# Nanobody replacements against an Arcicella thioredoxin-like protein

The target is a thioredoxin-like protein from Arcicella.

Target sequence: MKPLQKLICLSFLLAFLAFKADTNIDLQTKAKSEHKNIVVYFCGSDWCSICTKFKKSFLVKTEVETLLQSQYVYYVADFPQRTKLEPNLEKYNEFLADKLNPEGEFPLLVIADENLVVKEKIHATLSEDLAFQKLKNNGK

Starting nanobody, numbered sequentially along its chain: QVQLVESGGGLVQAGGSLRLSCAASGSISGKHSMGWYRQAPGKQRELVAAILSSGHTDYADSVKGRFTLSRDNAKNTVYLQMNSLKPEDTAVYYCNVVFRPGYWGQGTQVTVSS

Predicted complex (target, then binder):
Amino acid sequence: MKPLQKLICLSFLLAFLAFKADTNIDLQTKAKSEHKNIVVYFCGSDWCSICTKFKKSFLVKTEVETLLQSQYVYYVADFPQRTKLEPNLEKYNEFLADKLNPEGEFPLLVIADENLVVKEKIHATLSEDLAFQKLKNNGK
Amino acid sequence: QVQLVESGGGLVQAGGSLRLSCAASGSISGKHSMGWYRQAPGKQRELVAAILSSGHTDYADSVKGRFTLSRDNAKNTVYLQMNSLKPEDTAVYYCNVVFRPGYWGQGTQVTVSS
């Protein structure tokens, strides 16, 4: 076997041994590495009518979406009742709710630092202008 | 640790009514979003009704107009009034905080005979 073919075969063995054991979502590691705060959106995508309204009226606006994607590590913590989440994803969303949403409010945007310490909460009843201002003011 | 105790189930004829109670202990308050769920034999547990901390309620289409969810914060209790019951409403009924599907009580059996 040529030396390059041995290297390719070894690379395939290494890739095969590097199994994806699970989908690993680690907001803290990503936030620390990117030097960003975290925004978590708590929702019930297939049952919560006020969550759907909040998404359609605020979160899908271009300026809001751009701000969330550029200034934050943005994560949607969904709690569906008709679709099944991957078990590790479901467990991670429960962990985030325990840390950031212990009262179980829906919908809720939580702004947290890279250690999951809450900085701000944005409820659906807050005016869109004030909600946007809170997002602008807590970006890094 | 929070404990949720369901009660009020029983055997009822189609068209009848039952009122289920969910008594919470520990740190559950009127601020929590609470749900009633049901599980029929061989089926997945499904959300039947939810009451959000804001007081907003959502219902599954199959029960809308027949079931009414209410909360009594003084008693730390959530109620599900079930009217016009149908055989397909037969299930074990559970209450829970909406975001904690891993913490389930024993439930209360509702059986609707035709």

Nothing here has been measured; every structure and outcome is a prediction.

## 1. L52F

Binder L52, in CDR2, rests against the target's W47 and F106. The L52F replacement sharply reduces predicted affinity, so the starting design remains the current lead.

The phenylalanine keeps both contacts and adds target C48 and I50. Binder S53 gains a hydrogen bond to target E105, while binder A50 leaves target W47. The rigid ring may fit awkwardly despite its longer reach.

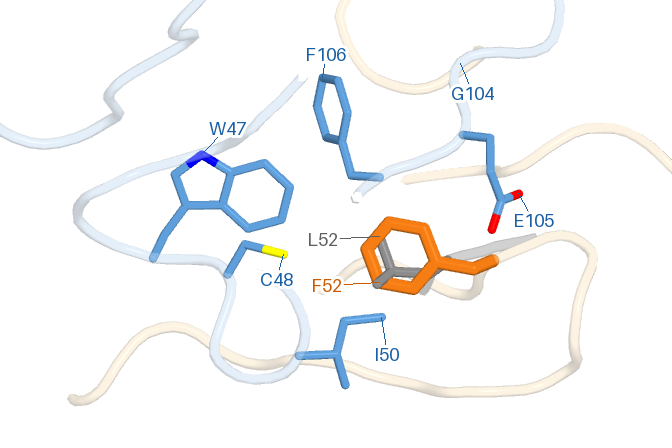
L52F beside target W47, C48, I50 and F106, with the old side chain gray, the new one orange and target residues blue. In every panel, a dashed line is a polar contact in that particular model; the description keeps to bonds found in a majority of the models.

## 2. V98Q

In CDR3, binder V98 lies against the same aromatic pair, target W47 and F106. Our model suggests that V98Q severely hinders recognition of the target.

No reliable binding pose emerges. A longer, polar side chain is probably a poor substitute for compact valine against two hydrophobic rings.

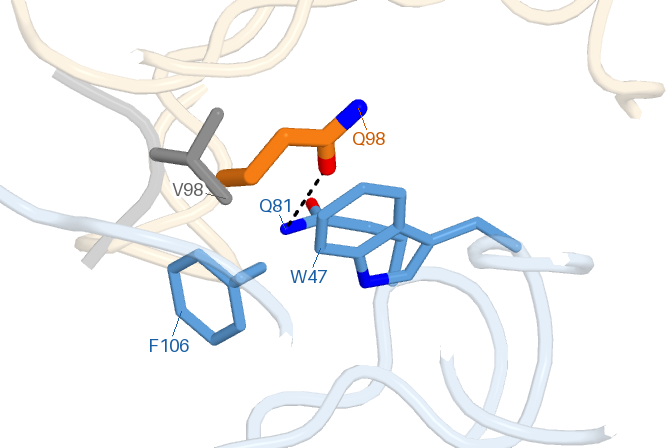
V98Q with target W47, Q81 and F106.

## 3. A50P+R100I

Binder A50 touches target W47, and binder R100 forms a salt bridge with target D98. In the A50P+R100I variant, predicted recognition is poorer than in the current lead.

The proline still meets W47, but the isoleucine only grazes target P102. Binder S33 gains a backbone hydrogen bond with target E103. Either the lost salt bridge or proline's backbone constraint could be responsible.

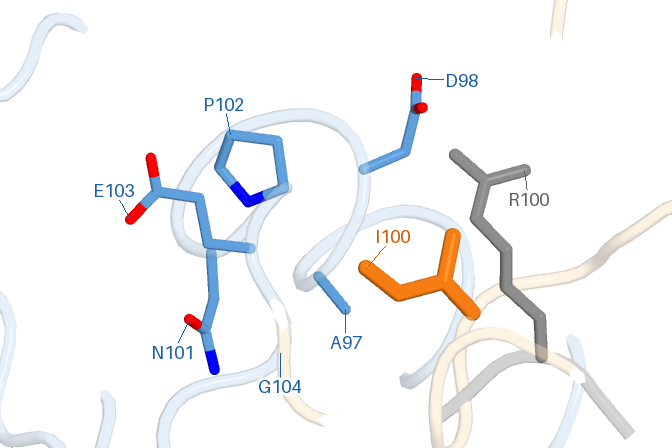
R100I with target A97, D98 and P102.

## 4. L52Y

Tyrosine now replaces the binder leucine that contacts target W47 and F106. For the L52Y variant, binding is predicted to deteriorate, and leucine stays.

Like phenylalanine, tyrosine touches target W47, C48, I50 and F106, though its penalty is smaller. Both results suggest that a branched aliphatic shape fits here better than a flat ring.

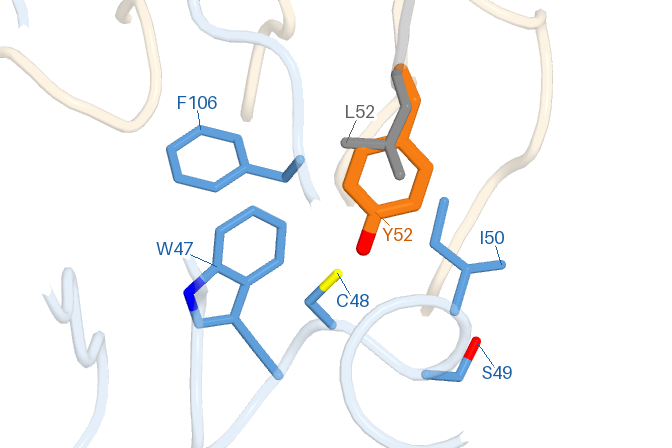
L52Y with target W47, C48, I50 and F106.

## 5. F99H+R100S

Binder F99 sits among target F79, A97, G104 and F106, while its neighbor R100 pairs with target D98. The F99H+R100S replacements enhance predicted affinity, and this variant becomes the current lead.

Histidine keeps all those ring contacts, adds target E103 and hydrogen bonds to the backbone of target P102. Serine gives up the salt bridge and only brushes target E94 and D98. Binder S33 gains a backbone hydrogen bond with target E103, and framework Y37 meets target Q81. A ring that both packs and hydrogen bonds plausibly suits this partly polar site, although neither replacement can be credited alone.

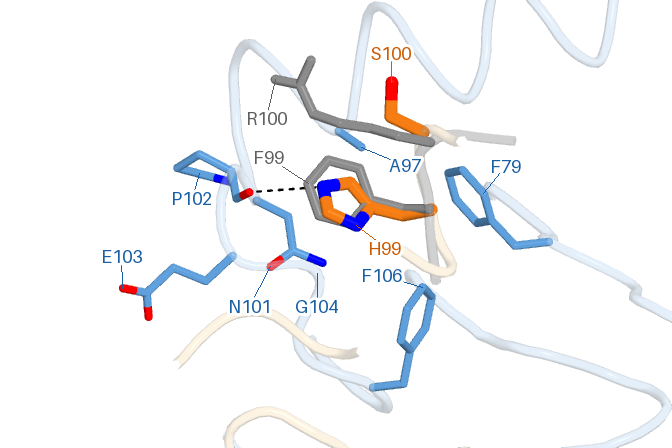
F99H+R100S with target F79, A97, P102 and F106.

## 6. H99T+S100R

This variant exchanges binder H99, bonded to target P102, for threonine and restores arginine at the lightly engaged S100. Our model suggests that H99T+S100R hinders recognition.

Arginine forms salt bridges with target E94 and D98, but threonine retains only target F79, A97 and F106. Binder S33 also loses its bond to target E103. The new charge pairs apparently cannot make up for the histidine.

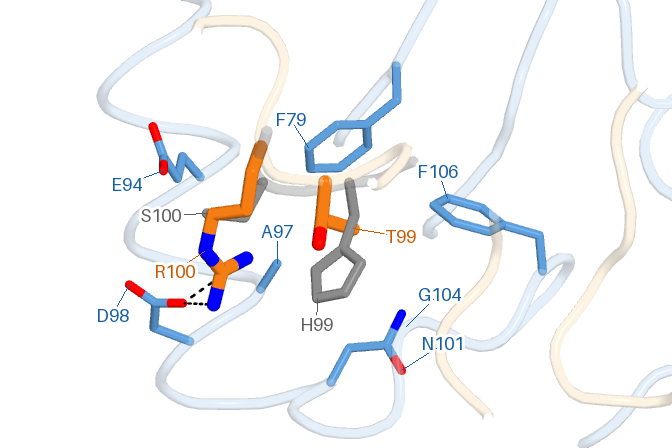
H99T+S100R with target F79, E94, D98 and F106.

## 7. K31R

Binder K31, in CDR1, makes only glancing contact with target E103. In the K31R variant, predicted recognition is about equal to that of the current lead, which keeps its lysine.

Arginine does form a salt bridge with E103. Competition from water may leave that pair with little net value.

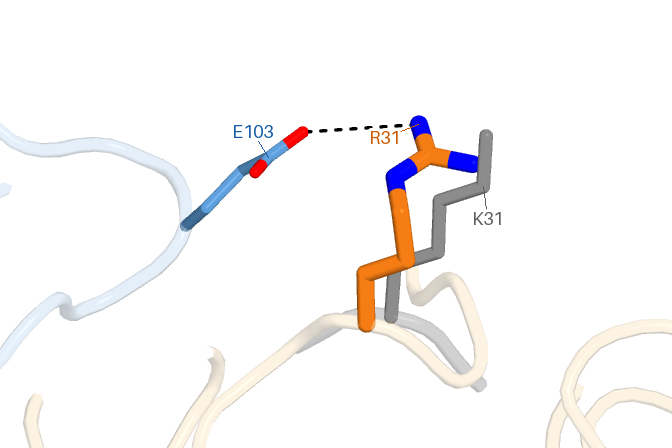
K31R with target E103.

## 8. H99T

Here binder H99, which lies against target F79 and F106 and bonds to P102, is replaced on its own. For the H99T variant, binding is expected to weaken.

The nanobody shifts, and threonine makes just a backbone hydrogen bond to target Q81. Some new packing appears elsewhere, but binder S33 and Y37 lose their hydrogen bonds to the target. Histidine seems to help hold the surrounding interface in register.

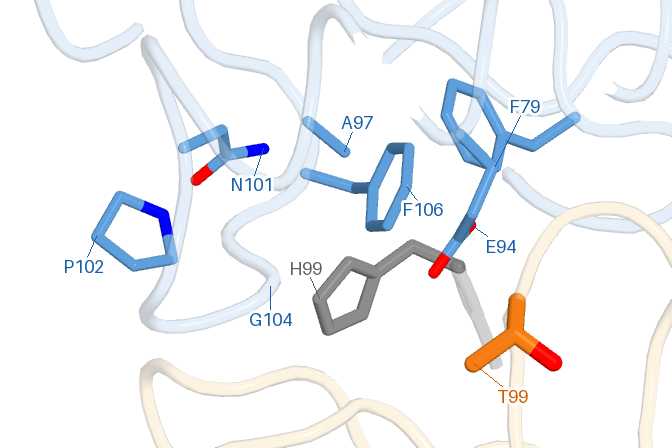
H99T with target F79, P102, G104 and F106.

## 9. H56F+H99W

Binder H56 hydrogen bonds to target S49 and leans on I50, while binder H99 bonds to the target's P102 backbone. The H56F+H99W replacements reduce predicted affinity.

Both new rings preserve the histidines' packing, but neither keeps the hydrogen bond. Binder S33 also loses its bond to target E103, and binder L52 leaves target I50. Bulk appears not to replace polar pairing, though the cost cannot be divided between the sites.

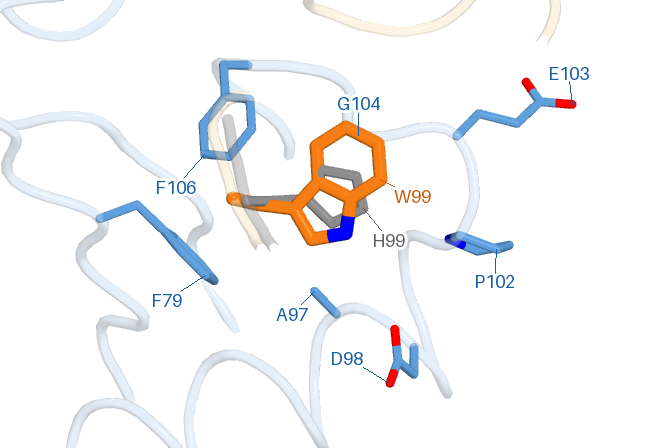
H99W with target F79, A97, P102 and F106.

## 10. D58G+V98Q

Binder D58 hydrogen bonds to both the side chain and backbone of target S49. Binder V98 touches target W47 and F106, and its backbone bonds to Q81. Our model suggests that D58G+V98Q greatly impairs recognition.

The nanobody cannot be placed with confidence. V98Q alone has that effect too, so this variant says little about the glycine.

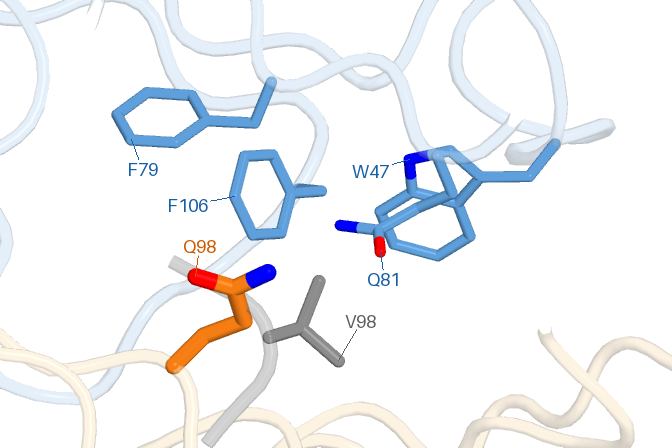
V98Q with target W47, F79, Q81 and F106, the variant overlaid on the earlier design's pose.

## 11. S53T

Binder S53, in CDR2, scarcely reaches target E105. In the S53T variant, predicted recognition is improved over the current lead, and threonine is carried forward.

It nestles against target E103 and E105. The added methyl group probably fills a little space along this loop while keeping a hydroxyl suited to polar surroundings.

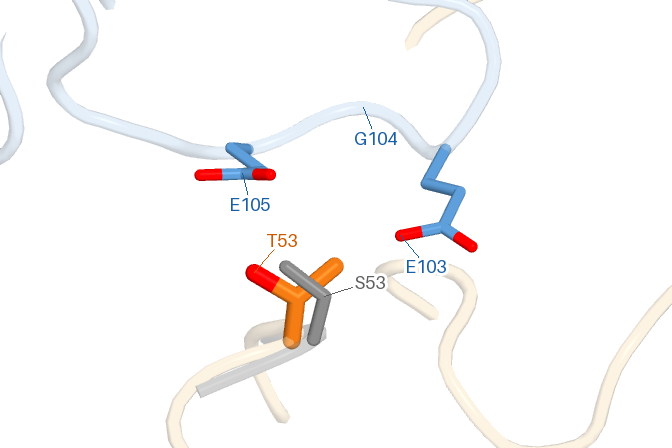
S53T with target E103, G104 and E105.

## 12. H99G

In the current lead, binder H99 contacts target F79, E103, G104 and F106 and still bonds to P102. For the H99G variant, computed binding deteriorates sharply.

Glycine only skims target F79, Q81 and F106. Binder Y37 loses its packing and V98 its backbone bond at target Q81, while binder T53 leaves target E103. Removing the ring probably opens a cavity and loosens CDR3.

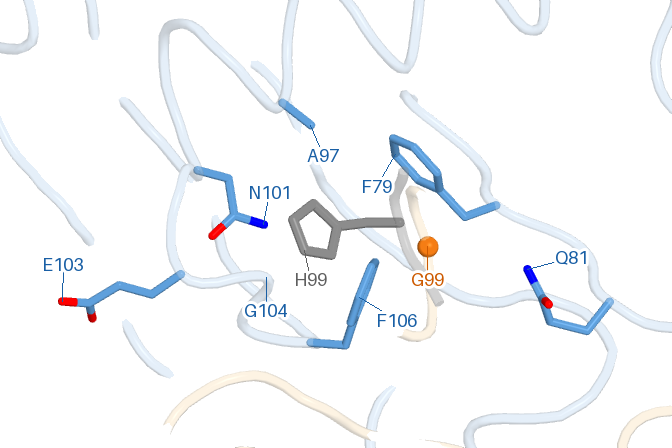
H99G with target F79, Q81, G104 and F106.

## 13. P101Y

Binder P101, further along CDR3, has only a faint contact with target E94. The P101Y replacement enhances predicted affinity and joins the current lead.

Tyrosine lies against target F79, E90 and E94 and hydrogen bonds to the backbone of target P80, while its own backbone bonds to E94. The gain may have two sources: a hydroxyl-bearing ring that reaches further across the surface, and a backbone NH, which proline lacks.

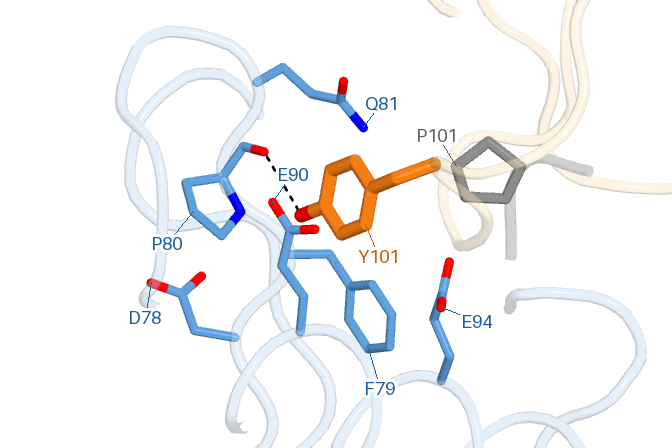
P101Y with target F79, P80, E90 and E94, the old binder overlaid on the new pose.

## 14. D58L

Binder D58 sits against target C48 and S49, hydrogen bonding to the latter. Our model suggests that D58L strongly hinders recognition.

The pose moves, and leucine touches target W47 instead. Binder H56 loses its bond to target S49, and binder L52 leaves target F106. Leucine has roughly aspartate's shape but no side-chain acceptors, which points to the hydrogen bonds as the important feature.

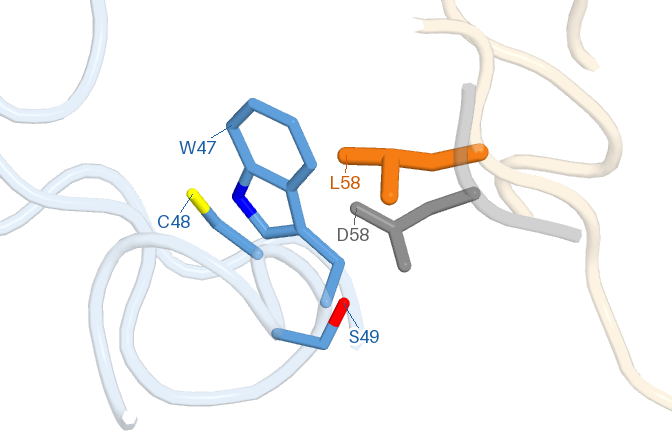
D58L with target W47, C48 and S49.

## 15. V98R+Y103F

Binder V98 contacts target W47, Q81 and F106, whereas binder Y103 has no persistent partner on the target. In the V98R+Y103F variant, predicted recognition is far poorer than in the current lead.

There is no dependable pose to inspect. A long, charged arginine at the aromatic patch is the likelier cause, given V98Q, but it is not tested separately.

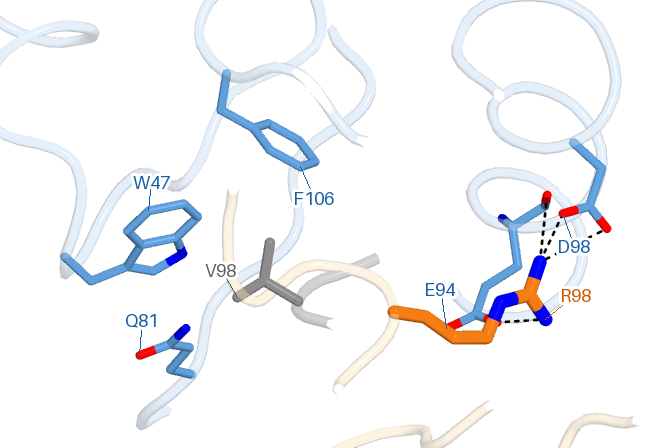
V98R with target W47, Q81 and F106.

## 16. D58T

Threonine replaces the binder aspartate that holds target S49 by both side chain and backbone. For the D58T variant, binding is predicted to weaken greatly.

The model settles on no trustworthy arrangement. Polarity alone seems insufficient, perhaps because a hydroxyl on a short, branched side chain cannot reproduce a carboxylate's bonding geometry.

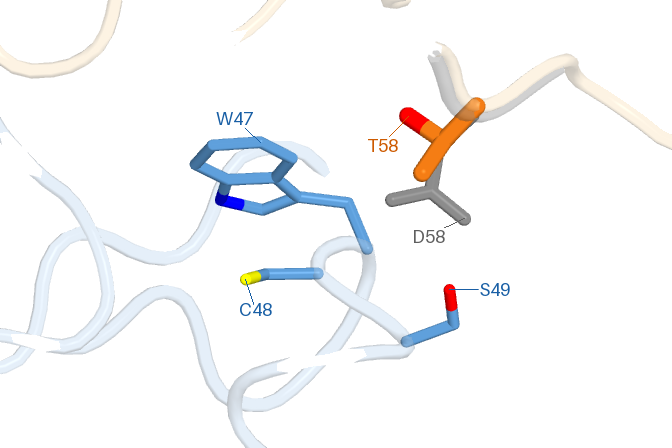
D58T with target W47, C48 and S49, the variant overlaid on the earlier design's pose.

## 17. Y101D

Binder Y101 spans target F79, P80, E90 and E94. The Y101D replacement causes a large drop in predicted affinity.

The nanobody repositions, and aspartate finds no lasting contact. Besides losing the ring's packing, it probably suffers repulsion from the target's glutamates.

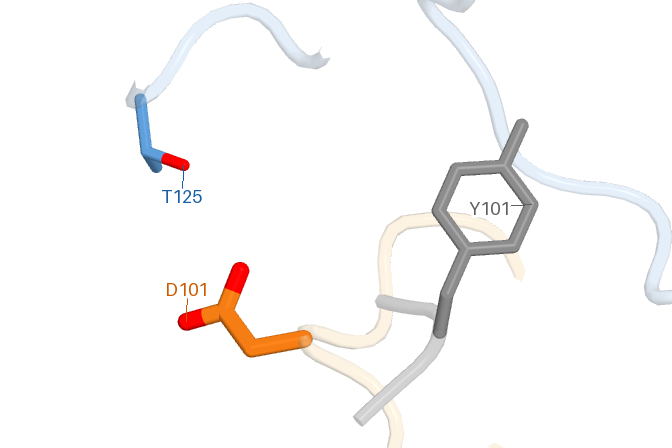
Y101D with target T125, the old binder overlaid on the new pose.

## 18. D58E+Y103N

This variant lengthens binder D58, the partner of target C48 and S49, and changes binder Y103, which makes no stable target contact. Our model suggests that D58E+Y103N leaves recognition about the same, so the current lead stands.

Glutamate preserves the aspartate's packing and hydrogen bonds and also reaches target W47, while asparagine stays unengaged. The carboxylate appears to matter more than its exact reach.

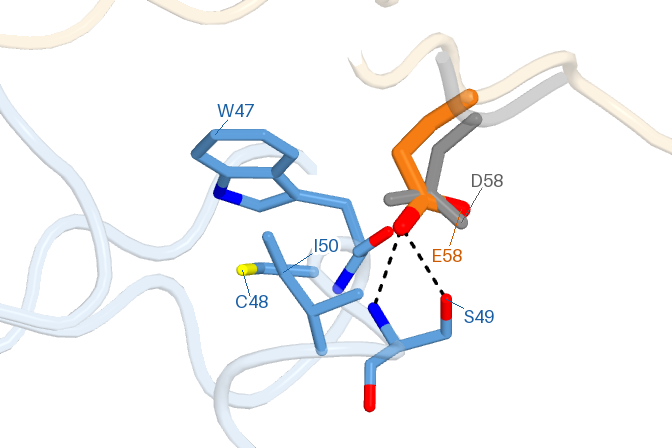
D58E with target W47, C48, S49 and I50.

## The final design and what the target wants

The best design carries F99H+R100S, S53T and P101Y. It is predicted to bind far better than the starting nanobody, with a confidently modelled interface.

Final sequence: QVQLVESGGGLVQAGGSLRLSCAASGSISGKHSMGWYRQAPGKQRELVAAILTSGHTDYADSVKGRFTLSRDNAKNTVYLQMNSLKPEDTAVYYCNVVHSYGYWGQGTQVTVSS

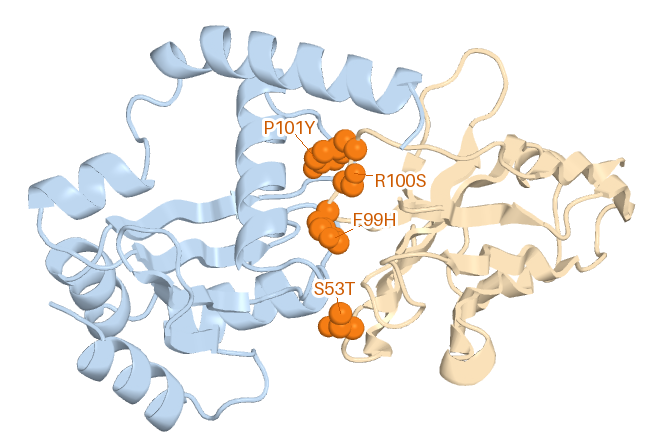
The final complex, with the target pale blue, the binder pale orange and side chains that differ from the start as orange spheres.

The predictions favor compact hydrophobic side chains against target W47 and F106. Binder L52 and V98 touch both rings, with binder L47 and A50 also covering the tryptophan. Aromatic rings at binder position 52, and long polar or charged residues at 98, are best avoided.

Around that patch, the predictions favor well-placed hydrogen bonds, often to the target's backbone. Binder position 58 wants a carboxylate facing target S49, with binder H56 alongside; leucine and threonine fare badly there. At position 99, histidine combines ring packing with a bond to target P102 and clearly outperforms threonine or glycine. Binder S33 and Y37 add bonds to the target's E103–G104 backbone and Q81, respectively.

Further out, the predictions favor threonine at binder position 53 beside target E103, and tyrosine at 101 against target F79, E90 and E94, where aspartate should be avoided. Variants that add salt bridges show no predicted gain, so close packing and hydrogen-bond geometry look like the better guides on this surface.